# A minibinder against a bacterial PilT domain protein

Let me begin with a phenylalanine. It sat on a helix of our target, a bacterial PilT domain protein, and side chains from two helices of an 80-residue minibinder gathered around its ring. All the structures and binding changes I describe were computed, not measured.

The target sequence: MKTYQIIIDTNVFVAALRSKNGASFRLLNLLKEKDARFKINVSTSIVLEYEAVLKREIHRQGKNLSIIDKFIDDLVACANRHQIFYLLRPHLKDADDDFILELAFSCSADYIITYNTKNFIRANAFGVSIMNPKDFLKEIGEI

The starting binder: SKEAERLLNEFKDIIAELLAEGIISKEEYDELLRELEEAARESESAEEQLVSFYKIFKKDKELLAYMARYLVVAFNRVFN

Predicted complex (target, then binder):
Amino acid sequence: MKTYQIIIDTNVFVAALRSKNGASFRLLNLLKEKDARFKINVSTSIVLEYEAVLKREIHRQGKNLSIIDKFIDDLVACANRHQIFYLLRPHLKDADDDFILELAFSCSADYIITYNTKNFIRANAFGVSIMNPKDFLKEIGEI
Amino acid sequence: SKEAERLLNEFKDIIAELLAEGIISKEEYDELLRELEEAARESESAEEQLVSFYKIFKKDKELLAYMARYLVVAFNRVFN
């Protein structure tokens, strides 16, 4: 059985926090149930973004921030964790805000799951498939 | 092309830095240099060349972790 290596963009988790009726929420539940069809991959950068962005969203909703602390702990516990190294003498212009692509290339991810598919679609040339949550659920036969 | 030549020179500089930092051995450096130069000769575009470079680095997960940032920078320049 193949376990797809995935990266989940922060905006998918934000959508899951805003609505229980959509594909993002369904994907989140599959993740919590440790569905065997896929494995989430994370780096320090993406976990820090998850924490910052999701705490901001929970605060906006008037809810307890500890919900996000527990979510992050559970997520990291079941994720593949990757280090991305940087040389002290950069030879190329720094590409801030592209840590999702950095992670995808470093771990040879099968999928990036995001609502910003346009921003990542050219990465198909590197063997990474870009899908929104609904299309990914279809891809794995959930719907 | 000018972009393809730029890519090759940039990645040659990067693997030289990996050697200088002791991250790769001289033997690994020599093999990577040979593979990058061969990929550059065989590629018909900067895009194809960059994909070939990725495939070379992908063989070694630890190496790929060092190369990921530079692959993204080059990707954004070449594919955008």

That ring was the target's Phe105, which formed a hydrophobic patch with Leu101 and Phe126. The binder's third and fourth helices covered this patch, while its first and fourth met a target loop carrying Phe85, Leu87, His91 and Leu92. Each mutant was made from the best design so far, which I call the parent, and compared with it.

## Ala68→Glu

In summary, Ala68→Glu sent predicted binding sharply downward. The alanine, on the binder's fourth helix, had nestled against the target's Glu102 and Ser106. The mutant could not be placed reliably, so its contacts were unknown. I infer that a long acidic side chain suited neither the tight space nor the negative charge of Glu102.

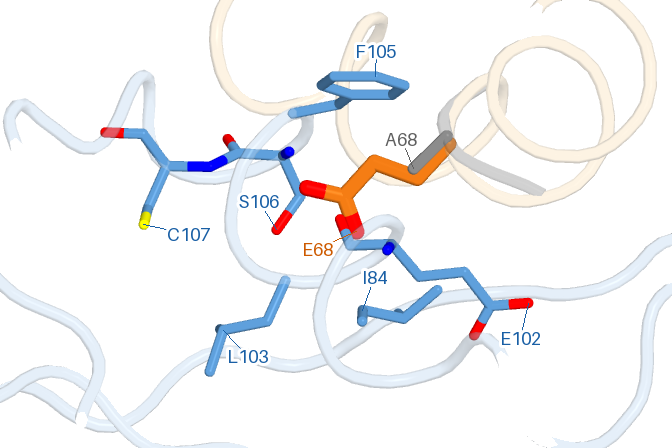
Ala68→Glu laid onto the parent's pose near target Glu102, Phe105 and Ser106, with the old side chain gray, the new one orange and target residues blue. Here and below, any dashes link polar atoms that lie close in one sampled model; a bond that most other predictions lack is treated as absent in the text.

## Arg77→Met

In the predictions, Arg77→Met behaved as a binder equivalent to the parent, which stayed in place. Both side chains only grazed the target's Leu92 from the fourth helix. The binder's Glu17 and Tyr70 picked up contacts with the target loop, to no evident benefit.

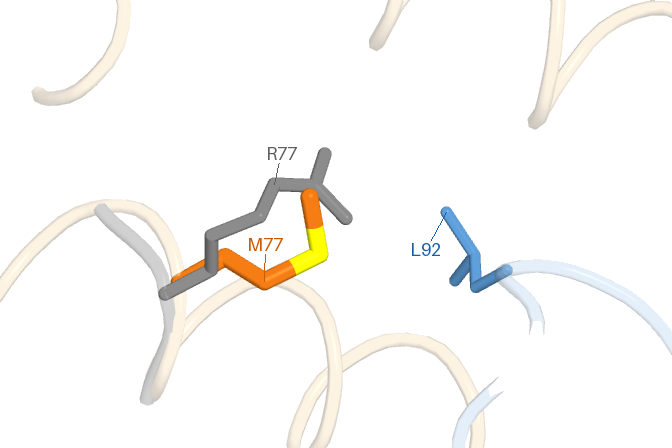
Arg77→Met beside target Leu92.

## Glu17→Asp

The computed affinity with Glu17→Asp roughly equaled the parent's, and the change was not kept. On the first helix, the shorter acid preserved a salt bridge to the target's Arg89 but no longer lay against Leu87 and His91. That packing appeared dispensable.

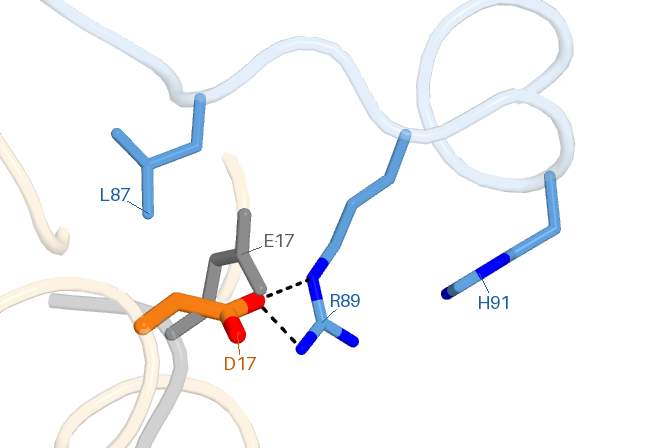
Glu17→Asp with target Leu87, Arg89 and His91.

## Glu10→Gln

Our calculations indicated that Glu10→Gln was about neutral toward complex formation, so the parent stood. This first-helix position lost its contact with the target's Leu92, and the binder's Asn80 lost a hydrogen bond to target Arg122. New contacts elsewhere, with target Pro90 and Leu92, may have compensated.

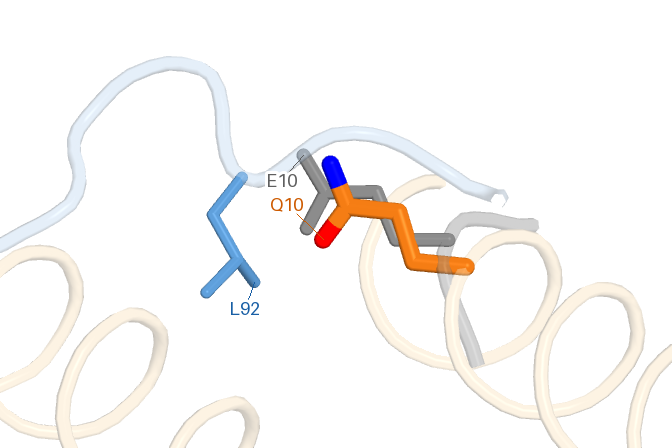
Glu10→Gln near target Leu92.

## Tyr66→Leu

A note on Tyr66→Leu: predicted binding went down. Both residues rested on the target's Phe85 from the fourth helix, but an aromatic ring may have been the better partner. The binder's Arg69 also gained contacts with target Lys93, while its Asn80 lost the bond to target Arg122, so the cause may not have been purely local.

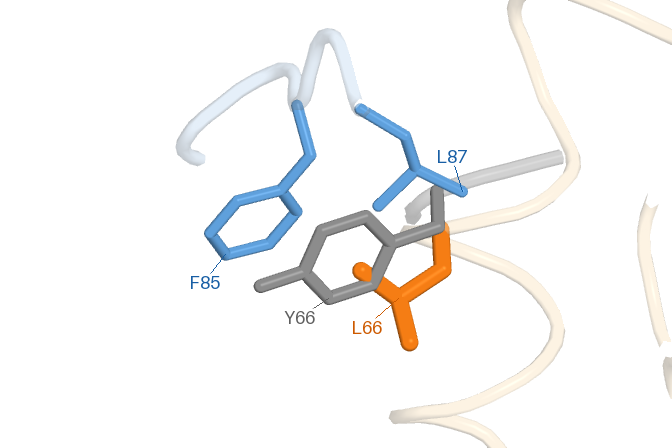
Tyr66→Leu with target Phe85 and Leu87.

## Ala65→Ser

My read on Ala65→Ser was a gain in predicted affinity, and this mutant became the parent. Like alanine, the fourth-helix serine lay against the target's Phe85 and shared a backbone-to-backbone hydrogen bond with it. Serine adds a hydroxyl with little bulk, but the unchanged contacts did not explain the gain.

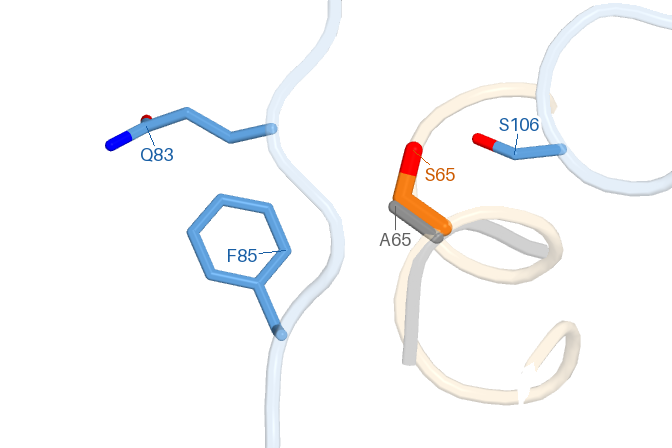
Ala65→Ser with target Gln83, Phe85 and Ser106.

## Ile14→His

For Ile14→His, the direction of computed binding was downward. Isoleucine had leaned from the first helix onto the target's His91. Histidine found no lasting partner, and the binder's Val73 also lost touch with target Leu92. A branched hydrophobic side chain probably held this stretch of loop better than a polar ring.

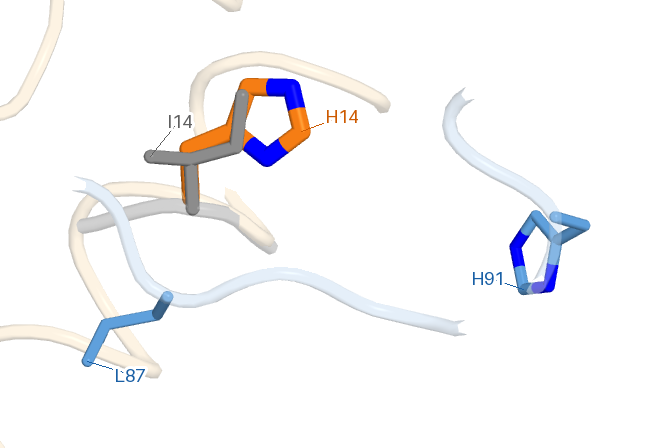
Ile14→His near target Leu87 and His91.

## Tyr54→Gln

The Tyr54→Gln mutant was modelled as a compromised binder. From the third helix, tyrosine had spanned the target's Phe105 and Phe126, whereas glutamine kept only Phe126. A flexible amide was presumably a poor substitute for a broad ring on this aromatic patch.

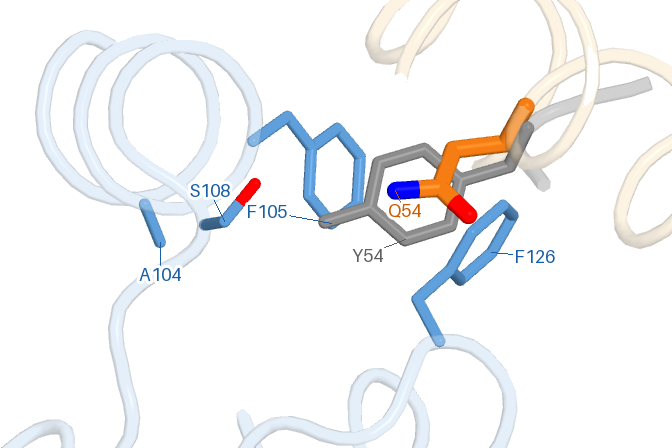
Tyr54→Gln with target Phe105, Ser108 and Phe126.

## Ala68→Ser

The affinity expected from Ala68→Ser about matched the parent's, and alanine stayed. Serine kept the contacts with the target's Glu102 and Ser106 and also touched Phe105. Set beside the glutamate result, this suggested that the position could accept some polarity in a small, uncharged side chain.

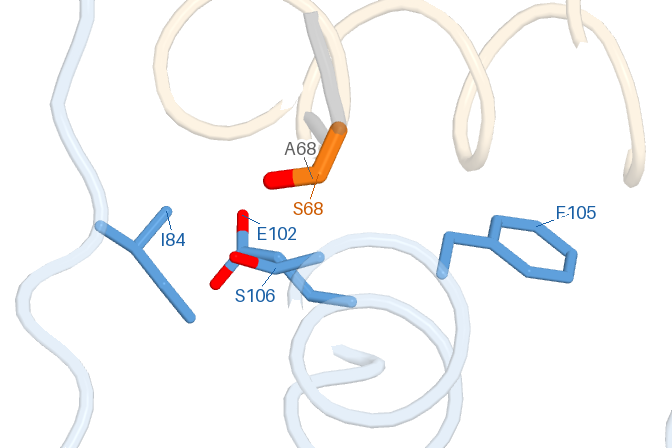
Ala68→Ser with target Glu102, Phe105 and Ser106.

## Phe75→Trp

Our calculations indicated that Phe75→Trp strongly disfavored complex formation. This fourth-helix phenylalanine had sat among the target's Leu101, Phe105, Arg122, Ala123 and Phe126. Tryptophan lost Phe105 and Ala123, and a new contact between binder Leu71 and target Phe105 did not rescue it. The larger ring probably could not settle into the same hollow.

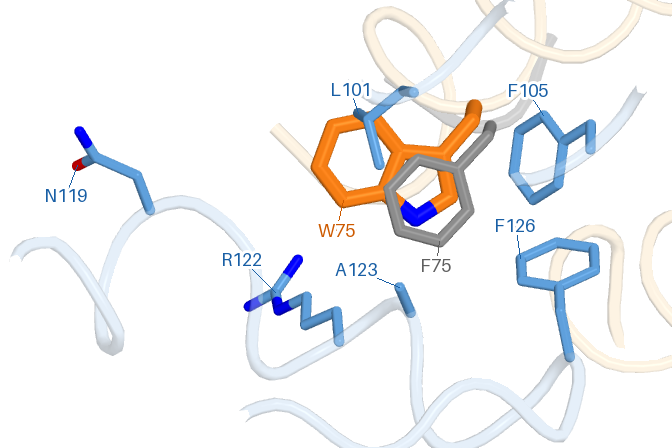
Phe75→Trp among target Leu101, Phe105, Arg122, Ala123 and Phe126.

## Tyr54→Leu

With Tyr54→Leu, predicted binding went down a long way. Like glutamine, leucine kept the target's Phe126 and lost Phe105, although the binder's Leu71 now reached that ring. Hydrophobic character alone seemed insufficient at position 54. The contacts did not reveal why leucine cost more than glutamine.

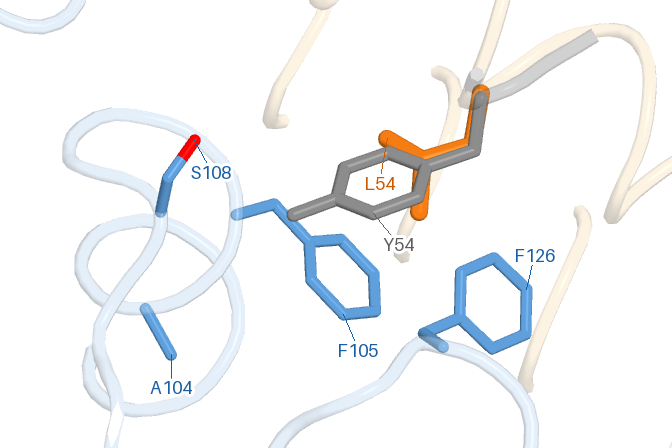
Tyr54→Leu with target Phe105, Ser108 and Phe126.

## Lys61→Phe

I read Lys61→Phe as a loss in computed affinity. Lysine, early in the fourth helix, had only brushed the target's His82, Ser106 and Cys107. Phenylalanine settled against Cys107 and Ser108, so closer contact was no guarantee of improvement. Perhaps this fairly polar edge preferred a flexible, charged neighbor.

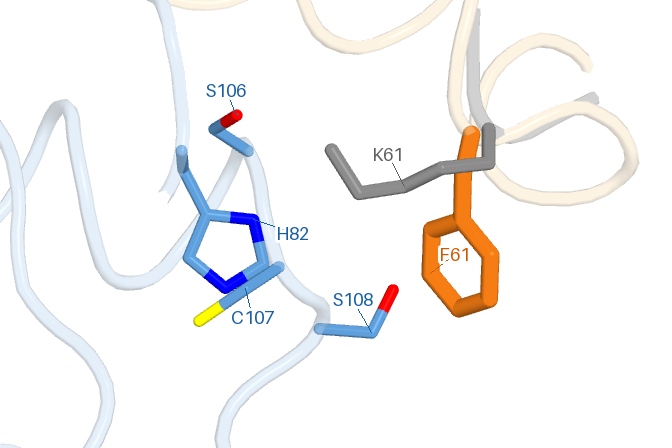
Lys61→Phe with target His82, Ser106, Cys107 and Ser108.

## Tyr70→Leu

In short, Tyr70→Leu moved modelled binding downward. In the parent, this fourth-helix tyrosine touched both Leu87 and Leu92 of the target loop, and leucine reached only Leu92. The binder's Ile14 and Arg69 made new loop contacts, but these apparently could not replace the span of the ring.

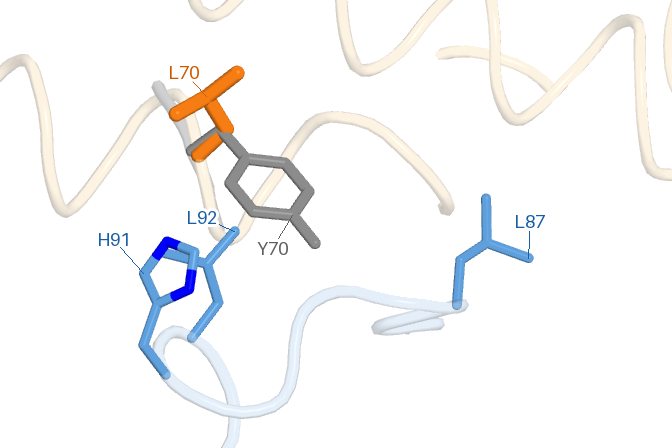
Tyr70→Leu with target Leu87, His91 and Leu92.

## Glu21→Ala

Glu21→Ala behaved as a weaker binder than the parent in the predictions. The first-helix glutamate had merely skimmed the target's Leu88, and alanine made no consistent contact. So small a difference in contacts left the loss unexplained.

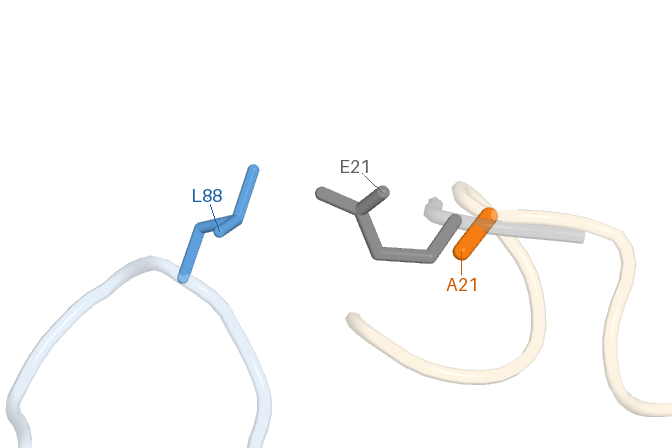
Glu21→Ala near target Leu88.

## Leu71→Phe

The predicted affinity conferred by Leu71→Phe exceeded the parent's, and this mutant, still carrying Ser65, became the new parent. Leucine had scarcely reached the target's Phe105 from the fourth helix, whereas phenylalanine packed against it. The binder's Tyr54 and Arg69 gained hydrogen bonds to target Ser108 and Tyr86, respectively, while its Glu17 lost the salt bridge to target Arg89. Fuller coverage of Phe105 was a plausible source of the gain.

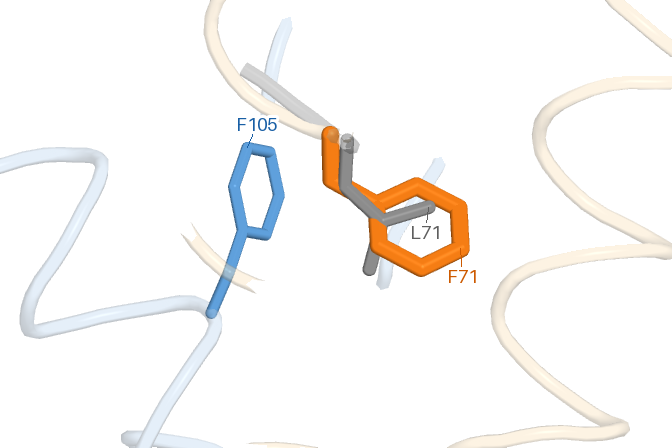
Leu71→Phe beside target Phe105.

## Tyr54→Phe

The calculations indicated that Tyr54→Phe disfavored complex formation. Phenylalanine kept the target's Phe105 and Phe126 and touched Ser108, but without the hydroxyl it lost the hydrogen bonds to Ser108 and the Phe105 backbone. The binder's Glu17 regained its salt bridge, to no net advantage. Together with glutamine and leucine, this suggested that position 54 needed both the ring and its polar tip.

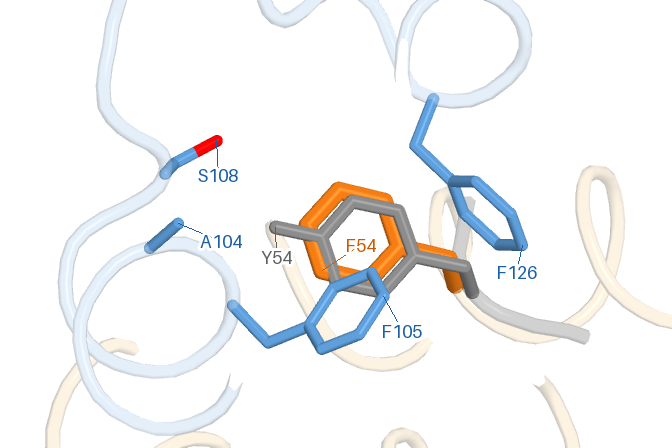
Tyr54→Phe with target Phe105, Ser108 and Phe126.

## Phe79→Met

A note on Phe79→Met: computed binding essentially stayed put, as did the parent. In the binder's tail, methionine preserved the backbone hydrogen bond to the target's Arg122 and the packing against Arg122 and Phe126, losing only Ala125. A flexible hydrophobic side chain seemed sufficient here.

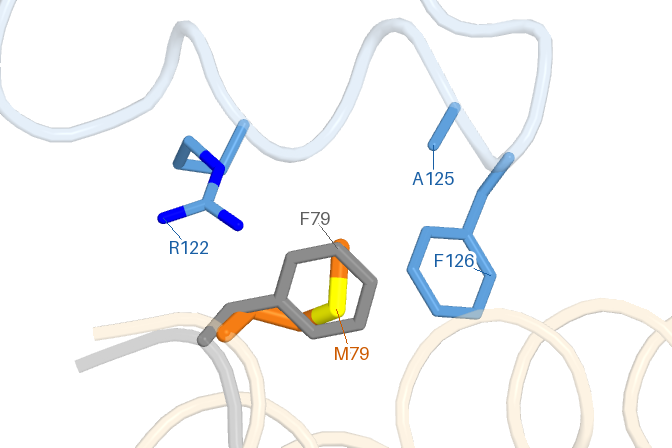
Phe79→Met with target Arg122, Ala125 and Phe126.

## Ala65→Ser with Leu71→Phe

The best design carried Ala65→Ser and Leu71→Phe. It was predicted to bind far better than the starting binder, and its interface was modelled with confidence.

Its sequence: SKEAERLLNEFKDIIAELLAEGIISKEEYDELLRELEEAARESESAEEQLVSFYKIFKKDKELLSYMARYFVVAFNRVFN

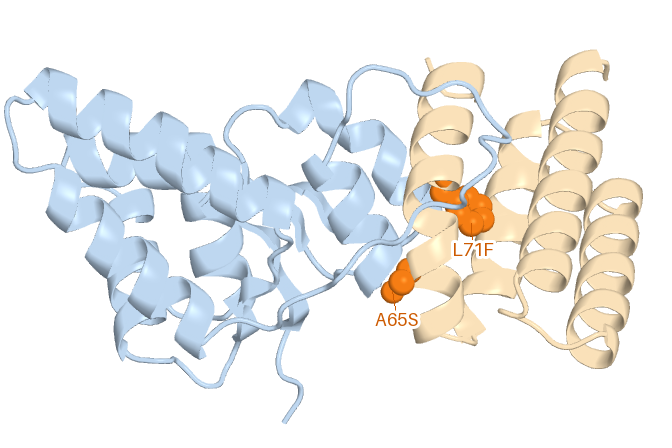
The whole final complex, with the target pale blue, the binder pale orange and the side chains from Ala65→Ser and Leu71→Phe as orange spheres.

So what did this target want? Above all, the predictions favored well-fitted aromatic rings around its Phe105 and Phe126. On the binder, that meant tyrosine at 54, for both packing and hydrogen bonding, and phenylalanine at 71 and 75. Position 79 accepted either phenylalanine or methionine.

Along the target loop, they favored the binder's Ile14, tyrosine over leucine at 66 and 70, and serine over alanine at 65, where the two backbones met. Binder position 68, facing target Glu102, did best small and uncharged. The binder's Glu21 and Lys61 were worth keeping despite their faint contacts, while positions 10, 17 and 77 tolerated the changes tried.

The changes to avoid most, by these predictions, were glutamate at 68, tryptophan at 75 and leucine at 54, all at positions where the binder already fitted closely against the target's helices.